Scientist: The target is a DUF3168 domain-containing protein from Actinomycetaceae: MAGRFPDALDAIEHILAGLVATVRWMPAQLDVLPVAHIRRRSGQSPTVTWQRTVRVQVDVYGQDRDATELVAEQVRDRLENHGGPHITPAGVIDRITVDLEPADTPFIADDLSLITLTVSAVCRATH

The starting nanobody, numbered sequentially along its chain, is: QVQLQESGGGLVQPGGSLRLSCAASGTDDAFDFAGWYRQAPGKERELVASILYDLFIKYAESVEGRFTISRDNVKNTLYLQMNSLKPEDTAMYYCRDFYDKSWGQGTQVTVSS

This is the structural model for those sequences.
């Protein structure tokens, strides 16, 4: 078979390690903040043999709005890394482009801020 | 491209009810984080209700207890049930998907005797 593509979410968890905790599913309670919830979005680019583009939604939750915005900007900068591909234990992401910049959303609860961004991860086939 | 279409507006007497619908096309995952806004003539658009997944639902104080936001993931549709309508609820109502930053074209609600 043609090469295998990395799990984009697994790779992004590695890229964000040490910057912000990540989760793949929304827990019933958000006990530890800040946290980045990451998930795939529909509308991915068609896959060719050596390359697949995966759209990823990144939701950064925190208590203080300004602090949460800072974390979201740091996530945005870490992901977009202009210095070449992301090489991770989960595989190689050739580049990540920001489709929607970090943005405020309506307050979802009195003490819970949410800053959202959307990125496209260009995944390299291996094997 | 995500496209949103509101419907269900109309003319209703005070105390009446309406159910607004917002259908999404161009995506299978609309309305995970979504809301309804309204805009009366000469006023700024205001958030009336929002829903994040099924975990966080928030209403403007002026409509709490009277309006209910909900969604149907199978039909890819957002709803606003409006009960006990008052003349001050008269406005153009818009839906929005917060992840796609999308707006609908609006549906008019007029509450008058």
């Amino acid at each position: 078979m043609a090469g295998r593509f990395p799990d984009a979410l697994d790779a992004i968890e590695h890229i964000l390690a040490g910057l912000v905790a990540t989760v793949r599913w929304m827990p019933a309670q958000l006990d530890v903040l800040p946290v980045a919830h990451i998930r795939r979005r529909s509308g991915q680019s068609p896959t060719v043999t050596w390359q697949r583009t995966v759209r990823v939604q990144v939701d950064v939750y925190g208590q203080d709005r300004d602090a949460t915005e800072l974390v979201a900007e740091q996530v945005r900068d870490r992901l977009e890394n202009h210095g070449g591909p992301h090489i991770t234990p989960a595989g190689v992401i050739d580049r990540i482009t920001v489709d929607l910049e970090p943005a405020d959303t309506p307050f979802i609860a009195d003490d819970l801020s949410l800053i959202t961004l959307t990125v496209s991860a260009v995944c390299r086939a291996t094997h | 491209q995500v496209q949103l279409q509101e419907s269900g507006g109309g003319l209703v007497q005070p105390g009446g009810s309406l159910r607004l619908s917002c259908a999404a096309s161009g995506t299978d995952d609309a309305f995970d984080f979504a809301g309804w806004y309204r805009q009366a003539p000469g006023k700024e658009r205001e958030l009336v209700a929002s829903i994040l997944y099924d975990l966080f639902i928030k209403y403007a104080e002026s409509v709490e207890g009277r309006f209910t936001i909900s969604r149907d993931n199978v039909k890819n549709t957002l709803y606003l049930q409006m009960n006990s309508l008052k003349p001050e609820d008269t406005a153009m109502y818009y839906c929005r998907d917060f992840y796609d930053k999308s707006w609908g074209q609006g549906t008019q609600v007029t509450v008058s005797s």

Colleague: Every structure and binding outcome here comes from computation, not experiment.

Scientist: What does D28G+Y53I do to the nanobody? D28 in CDR1 only grazes target S42, while Y53 in CDR2 packs on target M26 and H37 and hydrogen-bonds to R39.

Colleague: It is predicted to impair binding, so the starting design remains the baseline. I53 keeps only the M26 contact, and binder D29 loses its salt bridge to target R39. Isoleucine lacks tyrosine's reach and hydroxyl, which probably matters, though glycine may also loosen CDR1.

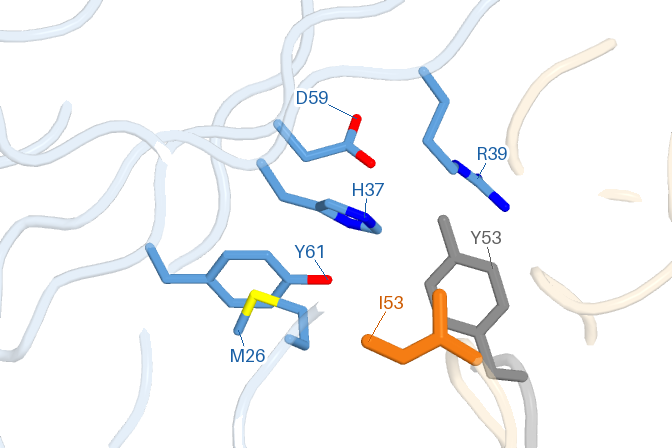
Y53I near target M26, H37 and R39, with the old side chain gray, the new one orange and target residues blue. In every panel, a dashed line is a polar contact in that particular model; the description keeps to bonds found in a majority of the models.

Scientist: How about F98M+D100F in CDR3? F98 rests on target P106, and D100 forms a salt bridge with target R41.

Colleague: The prediction is that it severely impairs binding, with no reliable pose. The mutant gives up both a flat ring against proline and a charge pair, and either could be responsible.

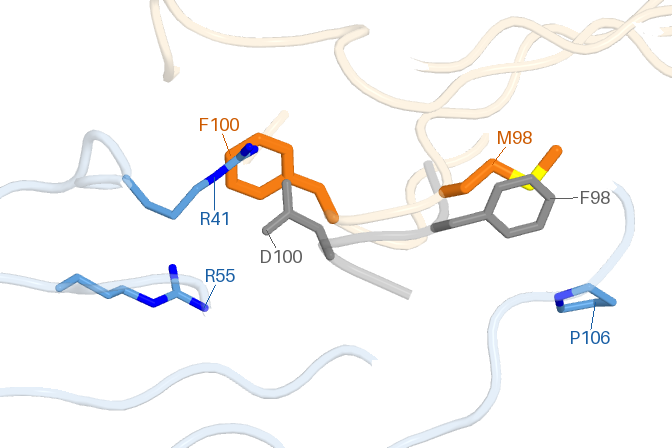
F98M and D100F with target R41, R55 and P106.

Scientist: Y53Q+K58I replaces that CDR2 tyrosine again, plus a lysine that brushes target F107 and D110.

Colleague: This pair is predicted to impair binding greatly, and its placement is uncertain. Glutamine can hydrogen-bond, but probably cannot match a ring's packing on target M26 and H37. K58I may contribute too.

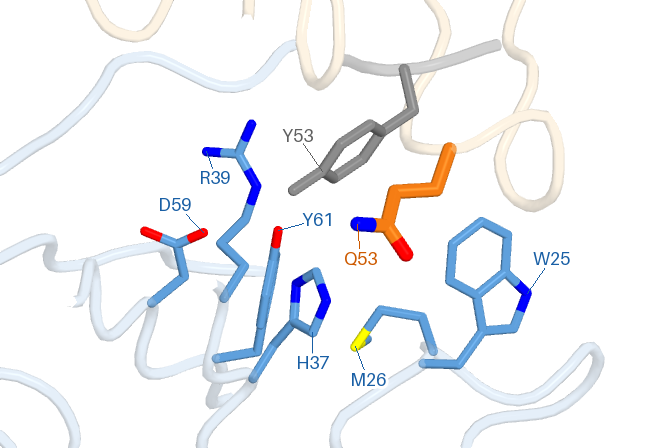
Y53Q beside target M26, H37 and R39.

Scientist: And D29E+Y53N? In CDR1, D29 makes salt bridges with target R39 and R41 and hydrogen-bonds to S42.

Colleague: Predicted binding is badly impaired, with no convincing pose. Glutamate preserves the charge but moves it outward. Asparagine again removes the ring at binder position 53, so I can't single out D29E.

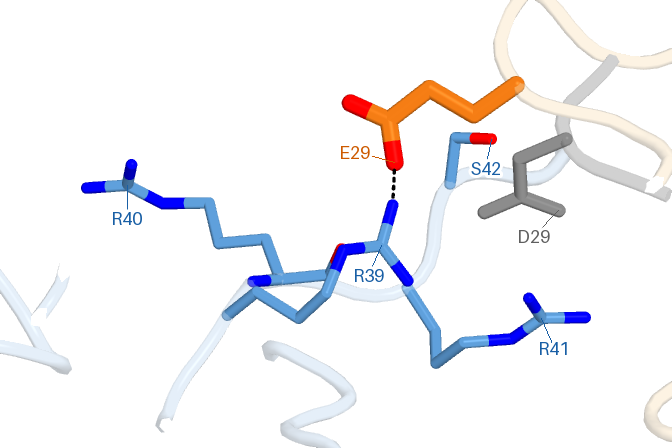
D29E alongside target R39, R41 and S42.

Scientist: D29G+Y99T changes the same aspartate and Y99 in CDR3, which packs on target Q57, D59 and T116 and hydrogen-bonds to D59.

Colleague: That is predicted to impair binding heavily, and no dependable complex emerges. Threonine is probably too short to reach across those target strands, while glycine leaves no side chain facing the arginines.

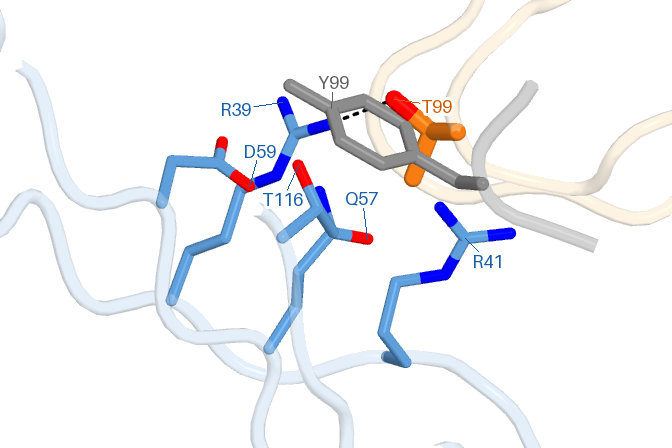
Y99T with target Q57, D59 and T116.

Scientist: What of L52F+Y99D? Besides the same tyrosine, it replaces a CDR2 leucine lying against target Y61 and I108.

Colleague: It is expected to impair binding sharply, with the pose unresolved. Aspartate would bring negative charge toward target D59 in place of a hydrogen-bond donor, and phenylalanine might crowd the leucine's site.

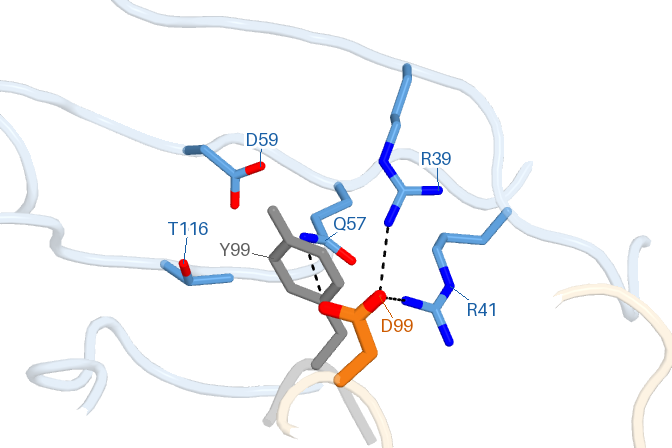
Y99D near target Q57, D59 and T116.

Scientist: T27E+F33M is all in CDR1. T27 hydrogen-bonds to target S42, and F33 packs on target T105, I108 and L114.

Colleague: The modelled effect is to impair binding, though less drastically, and the pose is doubtful. Flexible methionine may fill that largely nonpolar patch less well than a ring, but T27E could share the blame.

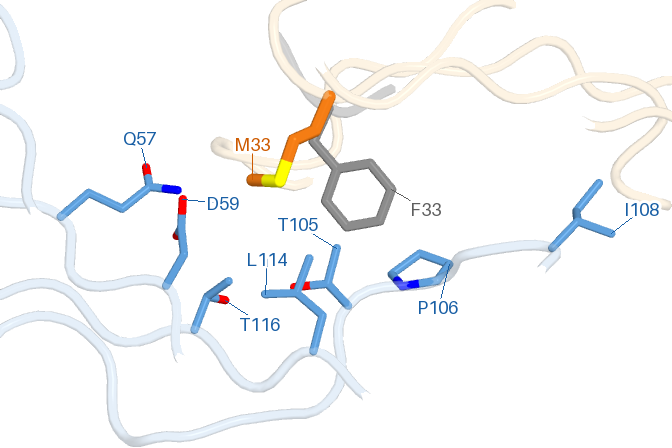
F33M facing target T105, I108 and L114.

Scientist: F33W+K101L swaps that phenylalanine too, along with a CDR3 lysine that only skims target A103.

Colleague: This mutant is predicted to improve binding and becomes the baseline. W33 keeps the phenylalanine's contacts and adds target P106, while L101 packs on target P102. Both seem to bury more nonpolar surface against the same target loop, so the credit can't be divided.

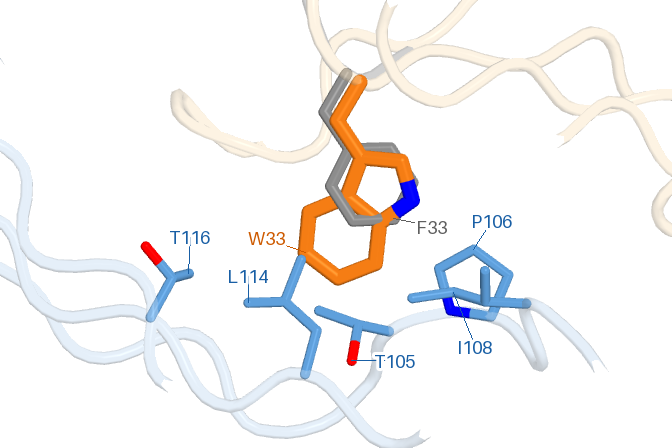
F33W among target T105, P106, I108 and L114.

Scientist: From there, what about T27S+W33N? T27 now lightly touches target R41 and S42, and W33 covers the patch you just described.

Colleague: A large impairment of binding is predicted. The pose shifts: N33 hydrogen-bonds to target D59, and binder L52 and F56 leave target I108. The new polar contact apparently can't replace tryptophan's broad packing, though T27S isn't ruled out.

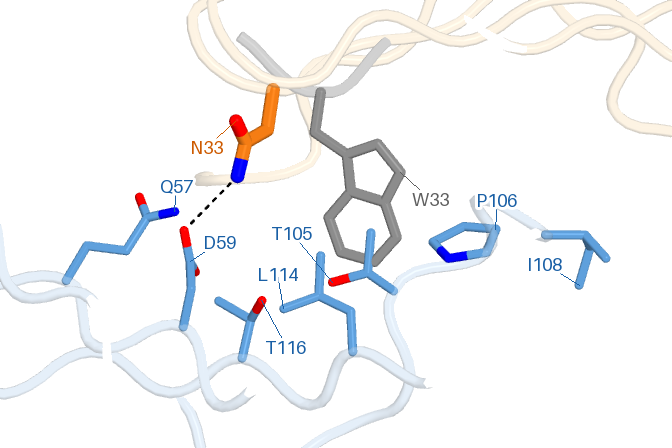
W33N with target D59, P106, I108 and L114.

Scientist: In CDR3, R96K+D100R alters an arginine with only glancing contact to target D104, and the aspartate paired with target R41.

Colleague: It is predicted to impair binding severely, leaving no trustworthy pose. Reversing the charge would set arginine against arginine, a plausible cause, although the lysine's effect is unknown.

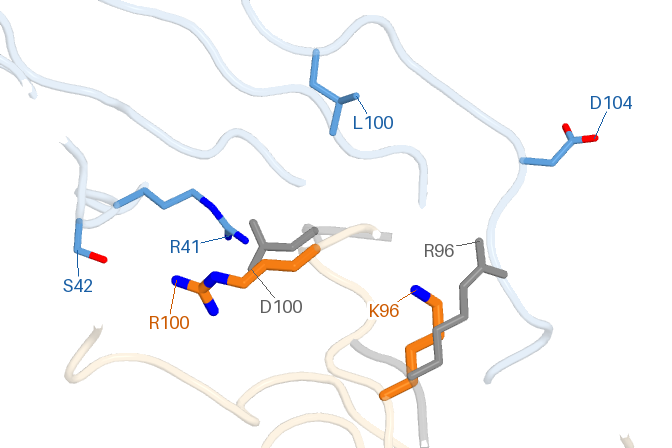
R96K and D100R near target R41 and D104.

Scientist: D28L+W33V puts aliphatic side chains in place of the aspartate at the edge of target S42 and the tryptophan. How does that fare?

Colleague: Binding is predicted to be greatly impaired. L28 still just grazes S42, while V33 scarcely reaches target T105 and L114. Binder F56 also loses target I108 and L112. Being hydrophobic seems insufficient at position 33; it probably needs bulk as well.

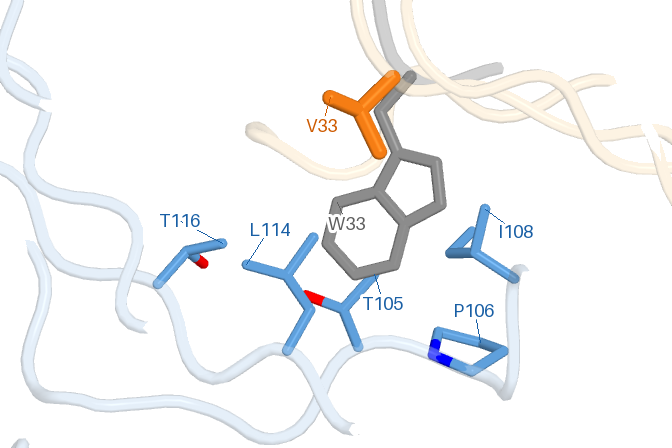
W33V opposite target T105, I108 and L114.

Scientist: And D29N+F98M? In this baseline D29 pairs with target R41 and hydrogen-bonds to the S42 backbone, and F98 still sits on target P106.

Colleague: Together they are predicted to impair binding strongly, with no settled pose. Asparagine gives up the salt bridge, but F98M has now appeared in two such mutants, so the missing ring is also a suspect.

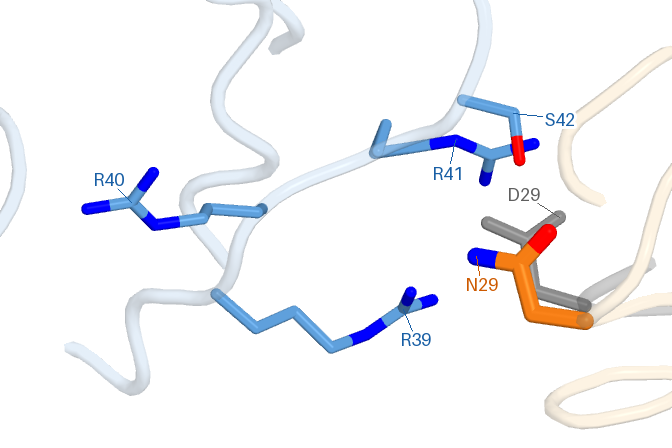
D29N next to target R39, R41 and S42.

Scientist: What happens with D32R+S50D? D32 in CDR1 forms a salt bridge with target R39, and S50 in CDR2 has no consistent target contact.

Colleague: The prediction has it impairing binding substantially, without a credible pose. R32 might repel target R39, and a new charge at position 50 might disturb the binder's own packing.

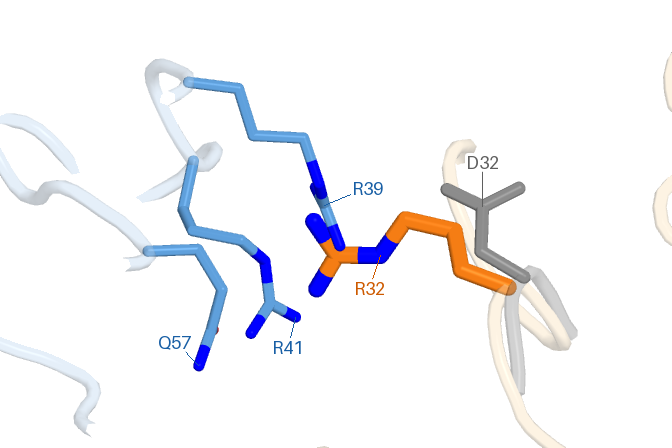
D32R, overlaid on the baseline's pose, with target R39, R41 and Q57.

Scientist: D32N+F56L replaces the same aspartate, plus a CDR2 phenylalanine that packs on target L30, I108, A109 and L112.

Colleague: It is predicted to improve binding, so both changes enter the baseline. N32 only brushes R39, and L56 retains just I108. However, binder L55 gains target Q29 and L30, and binder K58 hydrogen-bonds to the I108 backbone. The smaller leucine may let CDR2 settle differently, but binder L52 loses contacts too, so the explanation is incomplete.

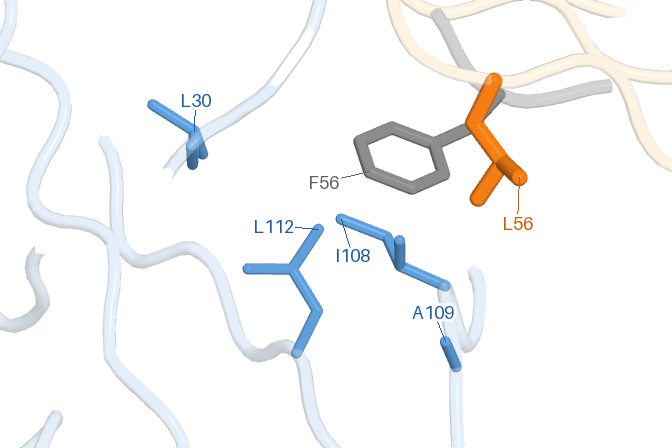
F56L amid target L30, I108, A109 and L112.

Scientist: How does D29M+N32S do? D29 is now salt-bridged to target R39 and R41, and N32 has that slight contact with R39.

Colleague: Predicted binding improves, and this mutant is the new baseline. M29 packs on both arginines, S32 hydrogen-bonds to R39, and binder D28 gains a salt bridge to R41 and a backbone hydrogen bond to R39. It looks as though D28 takes over the charge pairing while methionine lies along the arginines' nonpolar stems. Neither change is isolated, but position 29 evidently needn't be acidic here.

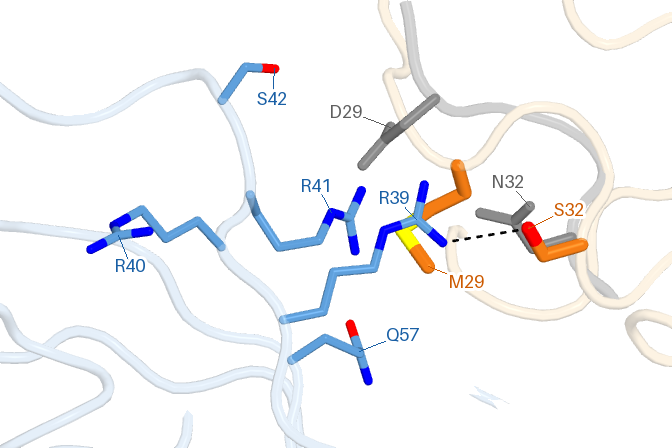
D29M and N32S beside target R39, R41 and S42.

Scientist: What about R96K+Y99N? R96 now makes a salt bridge with target D104 and hydrogen-bonds to its backbone. Y99 still packs on target Q57, D59 and T116.

Colleague: That pair is predicted to impair binding greatly, and no firm pose results. Lysine keeps the charge but not arginine's hydrogen-bonding geometry, and asparagine probably falls short of the surface tyrosine covers.

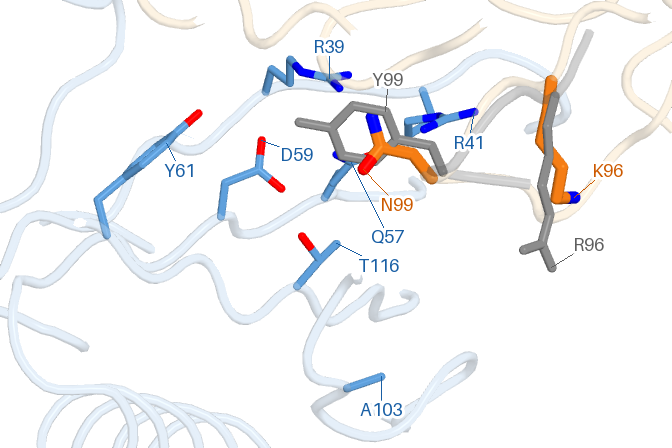
R96K and Y99N with target Q57, D59, A103 and T116.

Scientist: M29W+R96Y puts aromatics in place of the methionine on target R39 and R41 and the arginine paired with target D104.

Colleague: It is predicted to impair binding badly, with the placement in doubt. Tyrosine cannot form the salt bridge, and rigid tryptophan may not fit where methionine can bend.

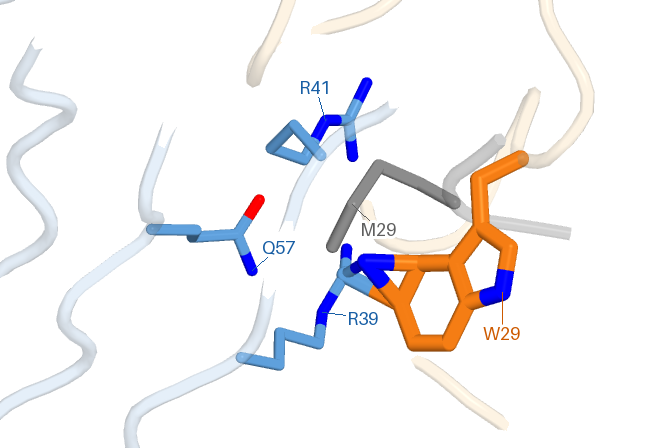
M29W near target R39, R41 and Q57.

Scientist: And L52V+Y99W? L52 now packs on target I108 and L114, and Y99 has its usual contacts, including the hydrogen bond to target D59.

Colleague: The pair is expected to impair binding severely, with no well-defined pose. Valine shortens the reach toward I108. Tryptophan is aromatic but larger and has no hydroxyl, so that site may need tyrosine's particular shape.

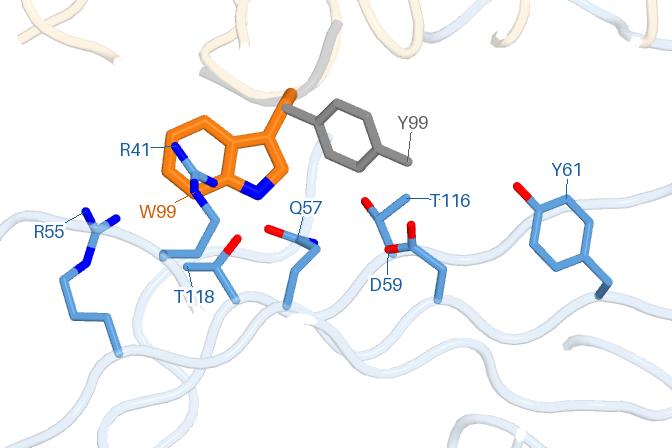
Y99W, overlaid on the baseline's pose, with target Q57, D59 and T116.

Scientist: Which design comes out best overall?

Colleague: The one carrying D29M+D32S+F33W+F56L+K101L. It is predicted to improve binding greatly over the start, and its modelled interface is confident. Its sequence is: QVQLQESGGGLVQPGGSLRLSCAASGTDMAFSWAGWYRQAPGKERELVASILYDLLIKYAESVEGRFTISRDNVKNTLYLQMNSLKPEDTAMYYCRDFYDLSWGQGTQVTVSS

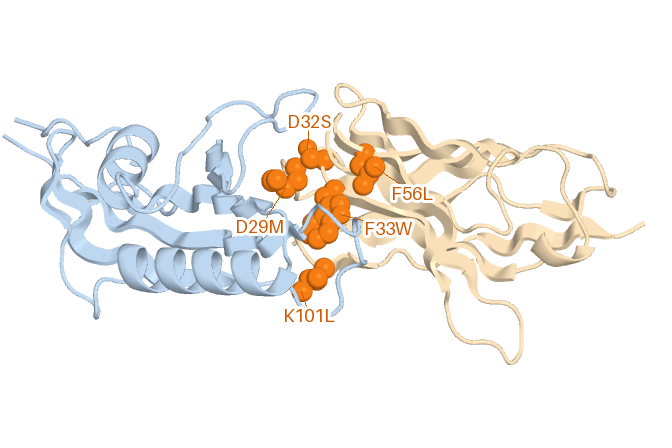
The whole final complex, with the target pale blue, the binder pale orange and side chains that differ from the start as orange spheres.

Scientist: So what does this target want from a binder?

Colleague: The predictions favor broad nonpolar packing on the target's P102 to I108 loop and nearby L114. Binder W33 supplies a large aromatic there, with F98 on P106 and leucines at 52, 56 and 101. They also favor tyrosines at binder positions 53 and 99, which both pack and hydrogen-bond, to target R39 and D59 respectively.

Around target R39 and R41, they favor a mixture: binder D28 and D100 for charge pairing, M29 for packing and S32 for a hydrogen bond. Binder R96 complements target D104.

They disfavor shrinking position 33, replacing either tyrosine or F98, disturbing L52 or R96, and putting positive charge opposite the target's arginines. Every change came with a partner, so each preference is an inference. Not every salt bridge needs keeping, either: those from binder positions 29 and 32 both disappear as predicted binding improves.